The target is a ThiS family protein from Syntrophus, possibly a single domain of it, and the binder is a nanobody.

Target sequence: MSIKLLLVDRLSHLTKGKTMFEVSGKTLGECLNALVNRAPGLKQTLFDKSGSQLQDNILVMVNKKDAGAEGLEKTLTDEDVIYVAMMSQH

Starting nanobody: EVQLVESGGGLVQPGGSLRLSCAASGGTSSSYIMGWFRQAPGKEREFVAAIDTGNGATAYADSVKGRFTISADNSKNTAYLQMNSLKPEDTAVYYCAKIRRVGSSDWGQGTLVTVSS

Structure prediction before any mutation:
């Protein structure tokens, strides 16, 4: 199952300008791990040093609202689109 | 339950400006992220802009950066999207959203913006 993931705003400079990824995973968290495996330069920007929590300024949005859990354990379908953005205070 | 009411859409010429508003009511959150997505006919909904109402942090889609500005007035629970230098490709239904930092969002009903000569 392949899910479309878009990097928004300044994140694309960490991927040499690539903004769209097709990632595999059943949950939002698994899709983010697949992203980082393909683009390791994103790891420290998206996750804390432990690798278990997202940085506070990272926004991970899904285009559809479904019943069920939200957050990193939210389950996804191949029709979902994930947007990842880094918020800034300027 | 959160209710979102958008306003400010309309017809505008290329190069023109519009300001969209989104008033939020209901819910129990003290601080939240407000934002805008848009959907052109026959296309998937896309992210436009977001603001964290607690600390003022923002994010923008690359296609609108420098032309659109998102802001919030916490006393009115309202977010604004100032859209300048509008182009025909900005034509879409604009949806206000109360955005979860990680997960899905709550949506408004949408307001149509048409940029055409």
């Amino acid at each position: 199952m392949s899910i479309k993931l878009l990097l928004v705003d300044r994140l694309s400079h960490l991927t040499k300008g690539k903004t769209m990824f097709e990632v595999s995973g059943k949950t939002l968290g698994e899709c983010l791990n697949a992203l980082v495996n393909r683009a390791p330069g994103l790891k420290q920007t998206l996750f804390d040093k432990s690798g278990s929590q997202l940085q506070d300024n990272i926004l991970v949005m899904v285009n559809k609202k479904d019943a069920g859990a939200e957050g990193l354990e939210k389950t996804l379908t191949d029709e979902d689109v994930i947007y990842v953005a880094m918020m800034s205070q300027h | 339950e959160v209710q979102l009411v958008e306003s400010g859409g309309g017809l505008v010429q290329p190069g023109g400006s519009l300001r969209l508003s989104c008033a939020a009511s209901g819910g129990t959150s003290s601080s939240y992220i407000m934002g805008w997505f848009r959907q052109a006919p026959g296309k998937e909904r896309e992210f436009v802009a977001a603001i964290d109402t607690g600390n003022g942090a923002t994010a923008y889609a690359d296609s609108v950066k420098g032309r659109f500005t998102i802001s919030a007035d916490n006393s009115k629970n309202t977010a604004y999207l100032q859209m300048n230098s509008l182009k025909p490709e900005d034509t879409a239904v604009y949806y206000c959203a109360k955005i979860r930092r990680v997960g899905s969002s709550d949506w408004g009903q949408g307001t149509l913006v048409t940029v055409s000569s």

The site centres on the target's strand from Ile58 to Val62, with neighbouring strands bearing Tyr83 and Met87 and loops bearing Lys65 and Glu70. The nanobody covers it with CDR2, CDR3 and part of its framework. Residues are numbered sequentially along each chain, without an antibody numbering scheme.

Every structure and every effect on binding described here comes from computation, and none is measured. Each round makes substitutions in the reference, the best nanobody so far, which is initially the starting design.

Is binding predicted to survive Arg100 to Glu intact? Yes, it stays about the same. The CDR3 arginine rests against the target's Glu70, whereas the glutamate only grazes the target's Leu59 and Val60. Reversing the charge costs so little that a positive side chain seems unnecessary here. The reference is unchanged.

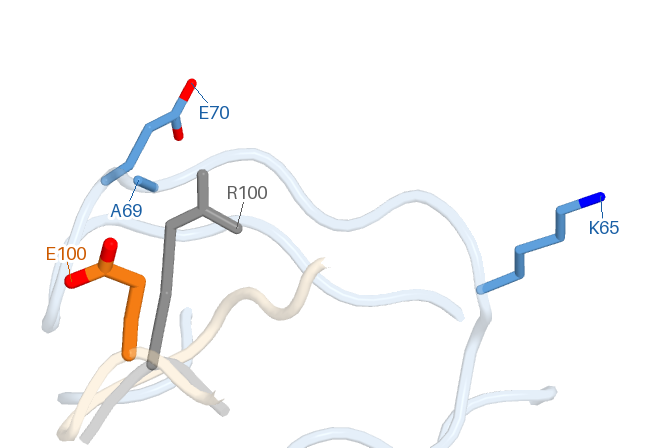
Arg100 to Glu near the target's Lys65, Ala69 and Glu70, with the old side chain gray, the new one orange and target residues blue. In every panel, a dashed line is a polar contact in that particular model; the discussion ignores those that don't recur across predictions.

If we introduce Asp52 to Met, Asn55 to Tyr, Val102 to Ile and Ser104 to His, should we expect improvement? No, expect a steep decline. In CDR2, Met52 gains contact with the target's Met87. In CDR3, however, Ile102 loses valine's contact with the target's Leu72 and its backbone hydrogen bond to Gly71, while His104 gives up serine's hydrogen bonds to the target's Glu70. The larger residues may crowd this loop, though none is tested alone.

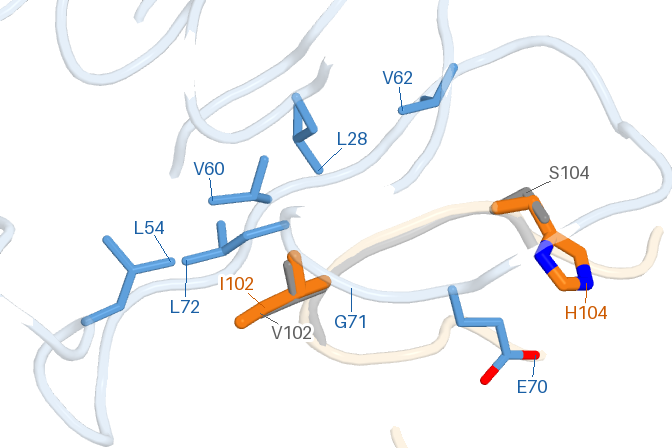
Val102 to Ile and Ser104 to His near the target's Leu54, Glu70, Gly71 and Leu72.

Say we engineer in Thr28 to Ile, Ile99 to Leu, Arg100 to Glu and Ser104 to Gly: gain, loss or no real change? A predicted gain, and this becomes the reference. Position 28 in CDR1 stays clear of the target, and Leu99 lies on the target's Met61 as isoleucine does. Glu100 puts a like charge beside the target's Glu70, and Gly104 loses serine's hydrogen bonds to that residue. These contacts do not explain the improvement.

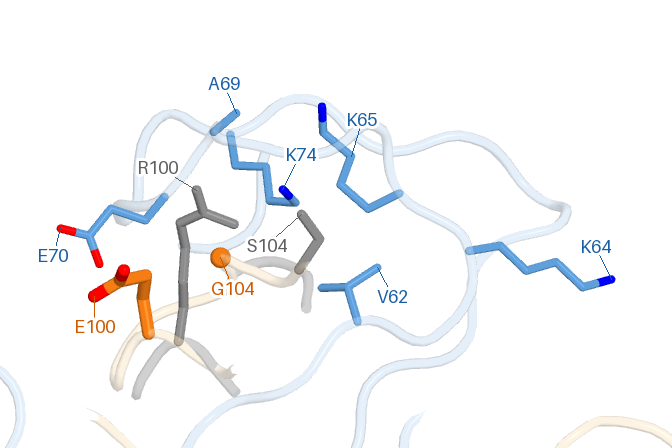
Arg100 to Glu and Ser104 to Gly near the target's Lys65, Ala69 and Glu70.

How do Ala50 to Leu, Thr58 to Arg and Ser105 to Thr alter the interaction? It is greatly diminished in the prediction. Leu50 and Arg58 in CDR2 keep their predecessors' contacts with the target's Met87 and Ser88, respectively. Thr105 in CDR3 even adds hydrogen bonds to the target's backbone at Val62 and Lys64. Framework Phe47 leaves the target's Met61, but the cause of so large a loss is unclear.

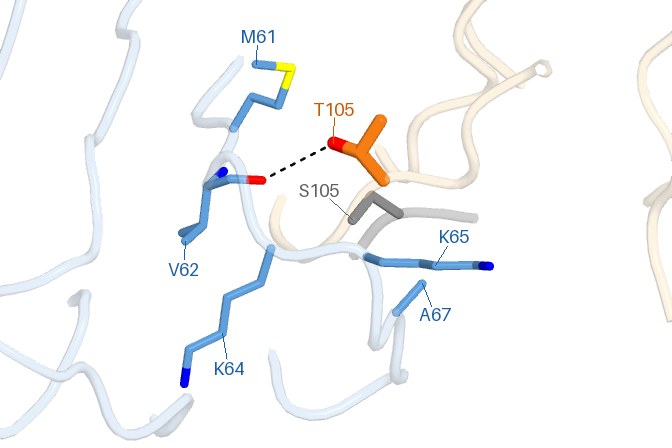
Ser105 to Thr near the target's Val62, Lys64 and Lys65.

Is Arg101 to Ser beneficial, detrimental or neutral? Strongly detrimental to predicted binding. This CDR3 arginine lies against the target's Asp56 and hydrogen-bonds to the backbone of Gln55 and Ile58. Serine retains only the main-chain bond to the target's Val60. As this is a lone substitution, it suggests that arginine's long reach and hydrogen-donating tip anchor the loop.

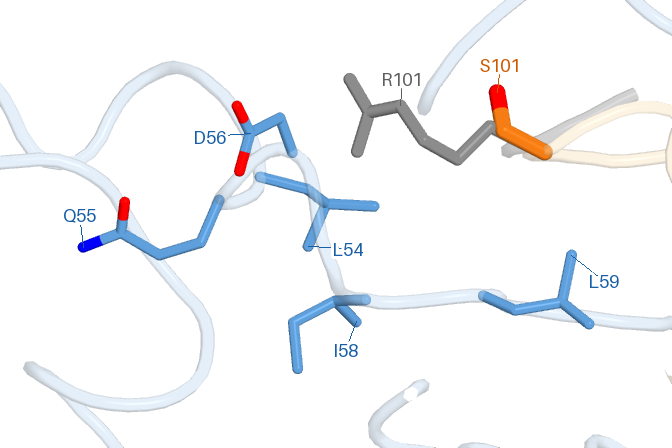
Arg101 to Ser near the target's Gln55, Asp56 and Ile58.

Does binding hold up under Ile33 to Glu, Ala59 to Ile, Leu99 to Glu and Gly103 to Asp? No, it is predicted to weaken severely, and no reliable bound arrangement emerges. In the reference, Ile33 of CDR1 covers the target's Leu59, Leu99 covers its Met61, and Gly103 pairs with its Val60 backbone. Placing acids against this largely nonpolar strand probably carries a cost in shed water, although the blame cannot be divided.

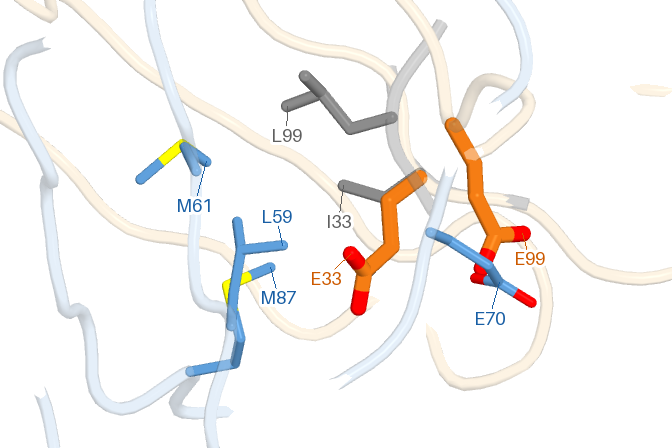
Leu99 to Glu and Ile33 to Glu, laid onto the reference pose near the target's Leu59 and Met61.

Should we expect a better binder from Asn55 to Gln, Ala57 to Pro, Gly103 to Tyr and Gly104 to Tyr? No, expect a much poorer one. Both CDR2 substitutions loosen contact with the target's Gln89. Tyr104 reaches the target's Val62 and Asn63, but Tyr103 loses glycine's backbone bond to Val60, and the binder's Arg101 lets go of the target's Asp56 and Ile58. Two rings in place of two glycines plausibly distort CDR3.

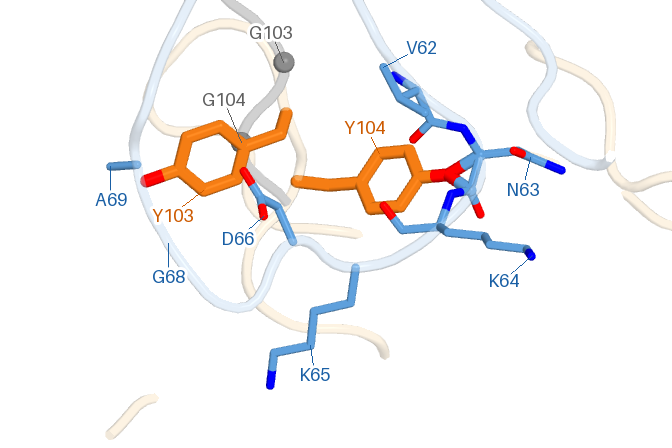
Gly103 to Tyr and Gly104 to Tyr near the target's Val62, Asn63 and Gly68.

Suppose we make Arg101 to Phe: does binding gain, lose or hold? A large predicted loss, with no dependable placement on the target. Phenylalanine has bulk, but its ring cannot donate the hydrogen bonds that arginine offers the target's Gln55 and Ile58. Together with the serine result, this suggests that size alone is not enough.

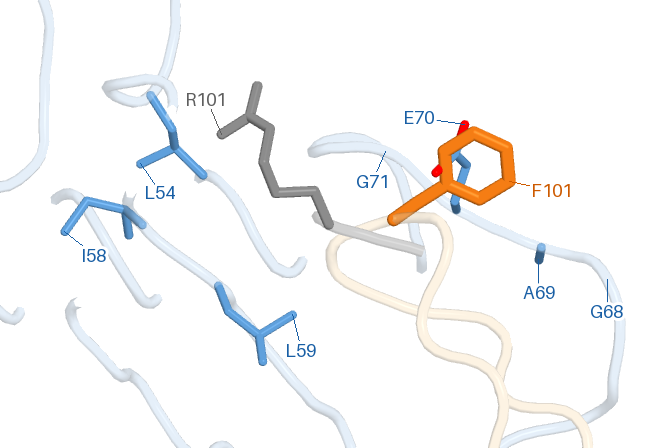
Arg101 to Phe, laid onto the reference pose near the target's Leu54, Ile58 and Leu59.

What does Ser105 to Gly do to the interaction? It leaves the modelled strength essentially unaltered. Serine only brushes the target's Val62 and the stretch from Lys65 to Gly68, and glycine just skims Asp66. The hydroxyl appears to contribute little, and the reference stands.

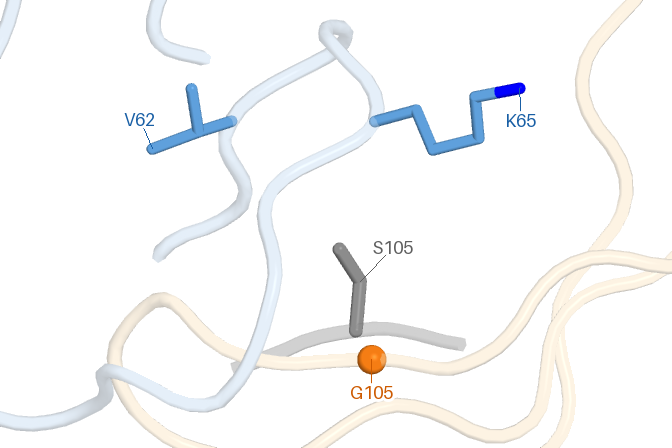
Ser105 to Gly near the target's Val62 and Lys65.

Which label suits Thr53 to Leu: beneficial, detrimental or neutral? Neutral, by prediction. Neither residue at this CDR2 position makes lasting contact with the target, so the extra hydrophobic surface has nothing to cover. Serving no evident purpose, the leucine is not carried forward.

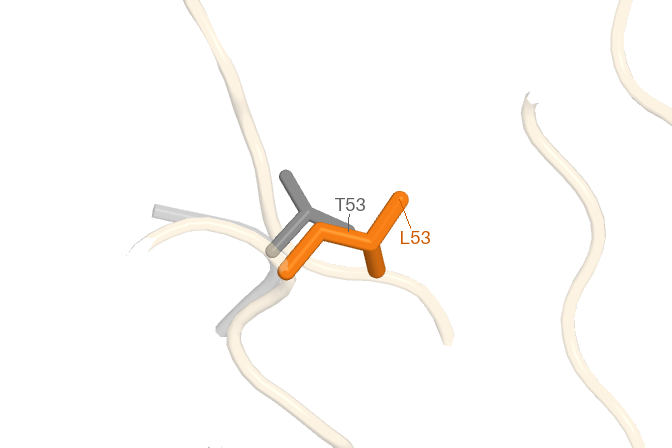
Thr53 to Leu, with no target residue close enough to be drawn.

Does binding come through Glu100 to Asp, Gly103 to Tyr and Asp106 to Asn intact? No, it weakens sharply in the model. Asp100 leaves the target's Glu70, and Asn106 sits away from the interface. Tyr103 makes extensive contacts, including with the target's Leu28, Met61 and the loop from Ala67 to Gly71. Meanwhile, the binder's Arg101 loses its bond to the target's Ile58, and framework Phe37 leaves the target's Tyr83. The new contacts may come at the expense of the existing fit.

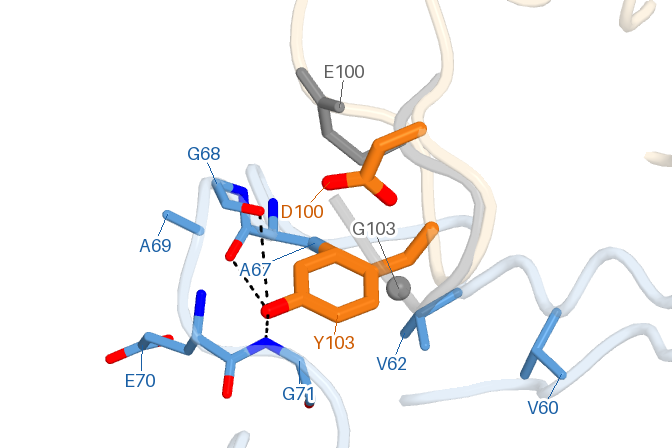
Gly103 to Tyr and Glu100 to Asp near the target's Val60, Ala67, Gly68 and Glu70.

Would we expect Ile33 to Pro, Ala50 to Ser, Glu100 to Arg and Asp106 to Arg to help? No, expect a large drop. Pro33 and Ser50 still meet the target's Leu59 and Met87, respectively, Arg106 finds no partner, and Arg100 forms a salt bridge with the target's Glu70. The binder's Arg101 trades its bond to the target's Ile58 for one to Asp56. Position 100 tolerates either charge in the first round, so the cause probably lies elsewhere, perhaps in proline's backbone constraint.

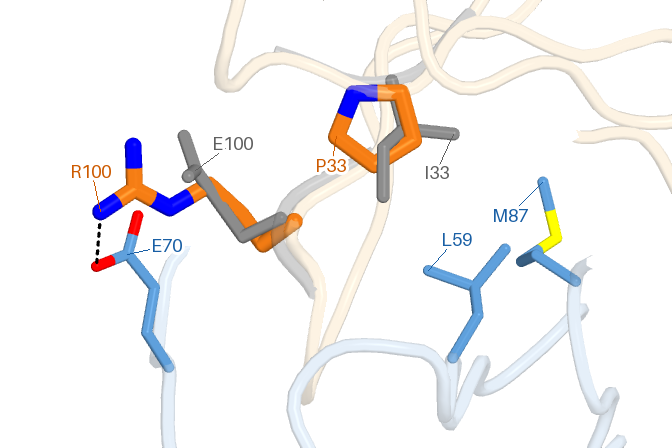
Glu100 to Arg and Ile33 to Pro near the target's Leu59, Glu70 and Met87.

Say we introduce Gly103 to Tyr alone: gain, loss or no real change? A predicted loss. Tyrosine keeps the backbone bond to the target's Val60, adds contacts with Leu28, Val62 and Lys74, and hydrogen-bonds to Asp66. Those contacts do not account for a decline. One possibility is that glycine lets CDR3 lie along the target's strand with less strain.

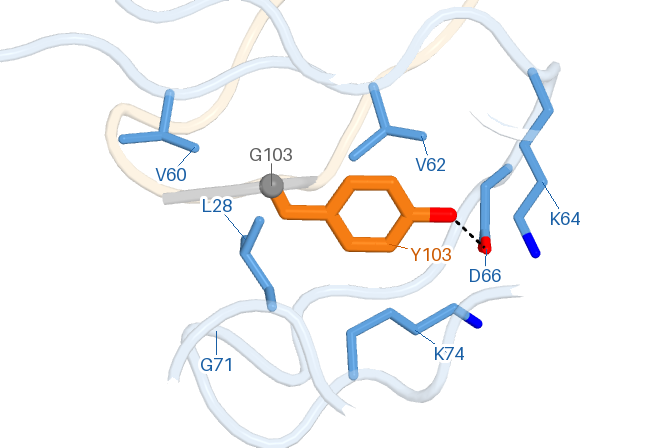
Gly103 to Tyr near the target's Leu28, Val62, Asp66 and Lys74.

How is the interaction affected by Ala50 to Phe, Ile51 to Asp, Leu99 to Gln and Arg101 to Val? The prediction has it drastically diminished, with no trustworthy complex. Positions 50 and 51 lie by the target's Met87, and Gln99 replaces a nonpolar partner of its Met61. Valine cannot supply arginine's side-chain hydrogen bonds, which may be explanation enough, given the single substitutions at 101.

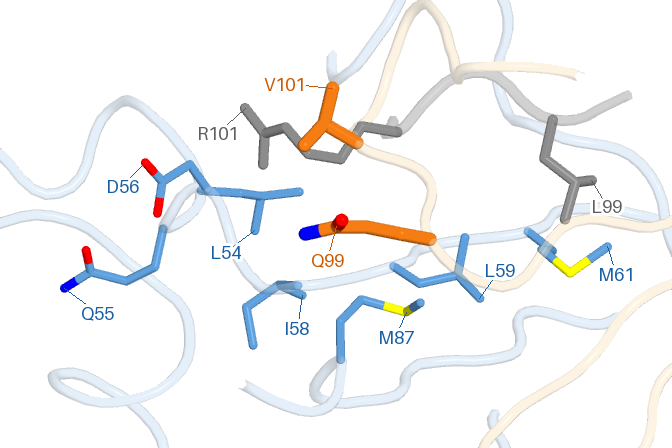
Arg101 to Val and Leu99 to Gln near the target's Gln55, Asp56, Ile58 and Met61.

Taken together, are Ile33 to Val, Thr58 to Val, Leu99 to Pro and Arg101 to Ile beneficial, detrimental or neutral? Highly detrimental in the prediction, again without a settled binding position. The valines alter residues that meet the target's Leu59 and Ser88, and proline restricts the CDR3 backbone beside the target's Met61. Isoleucine removes the polar tip at 101, a likely contributor that this round does not isolate.

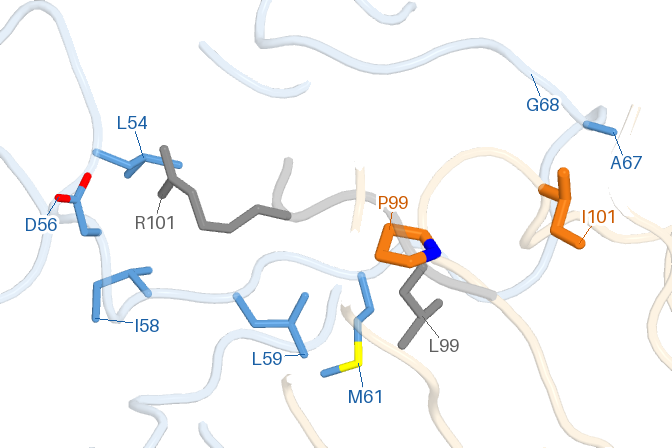
Arg101 to Ile and Leu99 to Pro, laid onto the reference pose near the target's Asp56, Ile58 and Met61.

Does binding survive Ser105 to Ala intact? Yes, and it is predicted to improve, making this the reference. Where serine has only glancing contacts, alanine forms a backbone hydrogen bond with the target's Gly68. Since glycine here is neutral, removing the hydroxyl seems insufficient by itself; a methyl group may help settle the loop into a favorable shape.

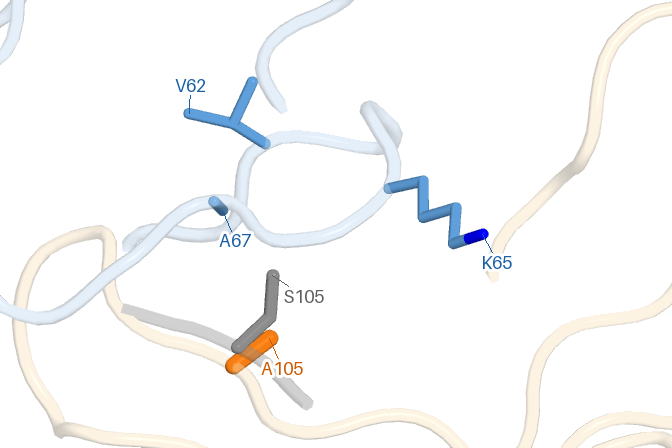
Ser105 to Ala near the target's Val62, Lys65 and Ala67.

If we introduce Asn55 to Tyr, Leu99 to Ile, Arg101 to Tyr and Val102 to His, should we expect an advance? No, expect a heavy setback. Positions 55 and 99 keep their contacts, but Tyr101 has no stable hold on the target, and His102 abandons valine's nonpolar seat on the target's Leu54 and Leu72. The binder's Gly103 also loses its bond to the target's Val60, suggesting that the middle of CDR3 comes loose.

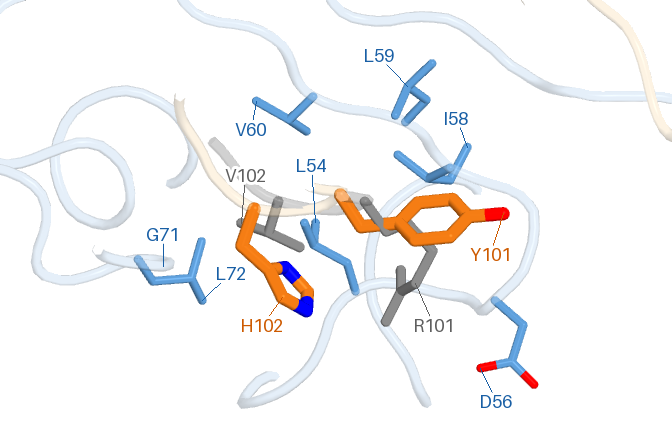
Arg101 to Tyr and Val102 to His near the target's Leu54, Ile58, Val60 and Leu72.

Suppose we build in Ala59 to Thr, Leu99 to Phe and Val102 to Pro: gain, loss or little change? A large computed loss. Thr59 settles against the target's Ala85 and Met87, Phe99 stays on its Met61, and Pro102 preserves valine's contacts. The binder's Arg101 loses its bond to the target's Gln55, and its Ala50 leaves the target's Met87. These shifts only partly explain the drop.

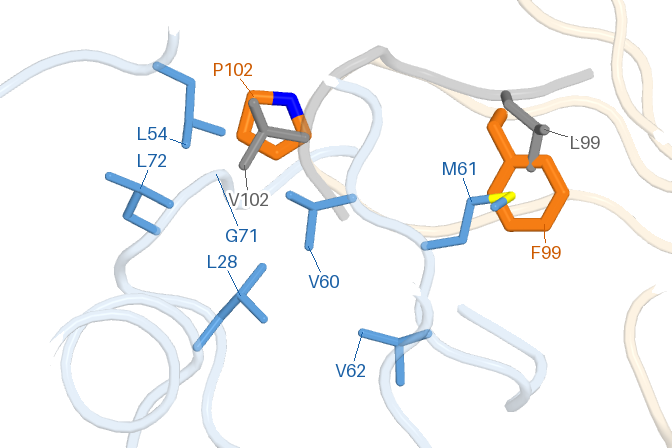
Val102 to Pro and Leu99 to Phe near the target's Leu54, Met61, Gly71 and Leu72.

How do Ser31 to Glu, Ala57 to Leu and Leu99 to Gly alter the interaction? It is predicted to be enhanced, and all three are kept. Glu31 gives a previously uninvolved CDR1 position a salt bridge with the target's Lys65. Leu57 presents a larger side chain to the target's Met87, Ser88 and Gln89. Gly99 relinquishes the target's Met61, which the binder's Ile33, Phe37 and Ala105 cover in this design. No substitution can be credited individually.

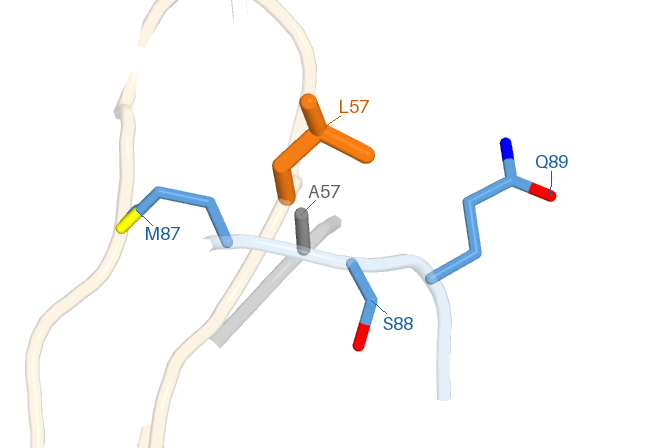
Ala57 to Leu near the target's Met87, Ser88 and Gln89.

This last reference is the best design overall, with a confidently modelled interface and predicted binding far better than the start's. It carries Thr28 to Ile, Ser31 to Glu, Ala57 to Leu, Ile99 to Gly, Arg100 to Glu, Ser104 to Gly and Ser105 to Ala.

Final nanobody: EVQLVESGGGLVQPGGSLRLSCAASGGISSEYIMGWFRQAPGKEREFVAAIDTGNGLTAYADSVKGRFTISADNSKNTAYLQMNSLKPEDTAVYYCAKGERVGGADWGQGTLVTVSS

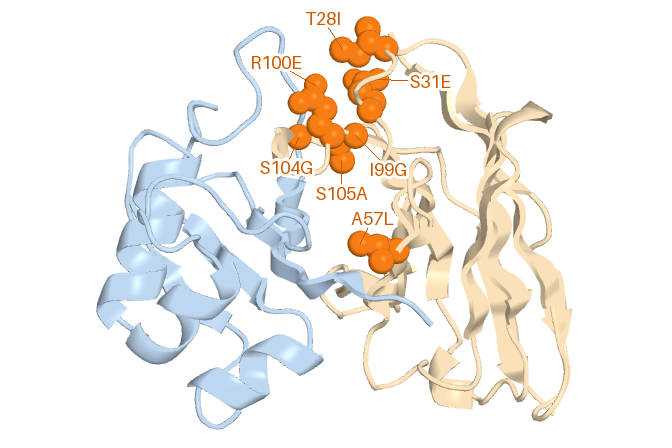
The whole final complex, with the target pale blue, the binder pale orange and side chains that differ from the start as orange spheres.

For this target, the predictions favor a CDR3 that pairs its backbone with the target's Val60 and Val62. Arg101 is the clearest requirement, reaching the target's backbone at Gln55 and Ile58; every design that replaces it fares far worse. Glycine is preferred over tyrosine at 103, and alanine over serine at 105. With less direct evidence, they favor a compact valine at 102 against the target's Leu54 and Gly71, and glycine at 104.

Around that loop, the favored design offers nonpolar side chains: Ile33 and Phe37 over the target's Leu59, Met61 and Tyr83, and Leu57 and Ala59 over its Met87. Thr58 hydrogen-bonds to the target's Ser88. Salt bridges join the binder's Glu31 and Asp106 to the target's Lys65, and framework Glu44 to its Lys4. Position 100 accepts either charge, and position 53 tolerates leucine. The predictions argue against losing Arg101, adding bulk from 102 to 105 and, more tentatively, placing acids against the target's nonpolar strand, and they show that extra contacts alone are no assurance of a better design.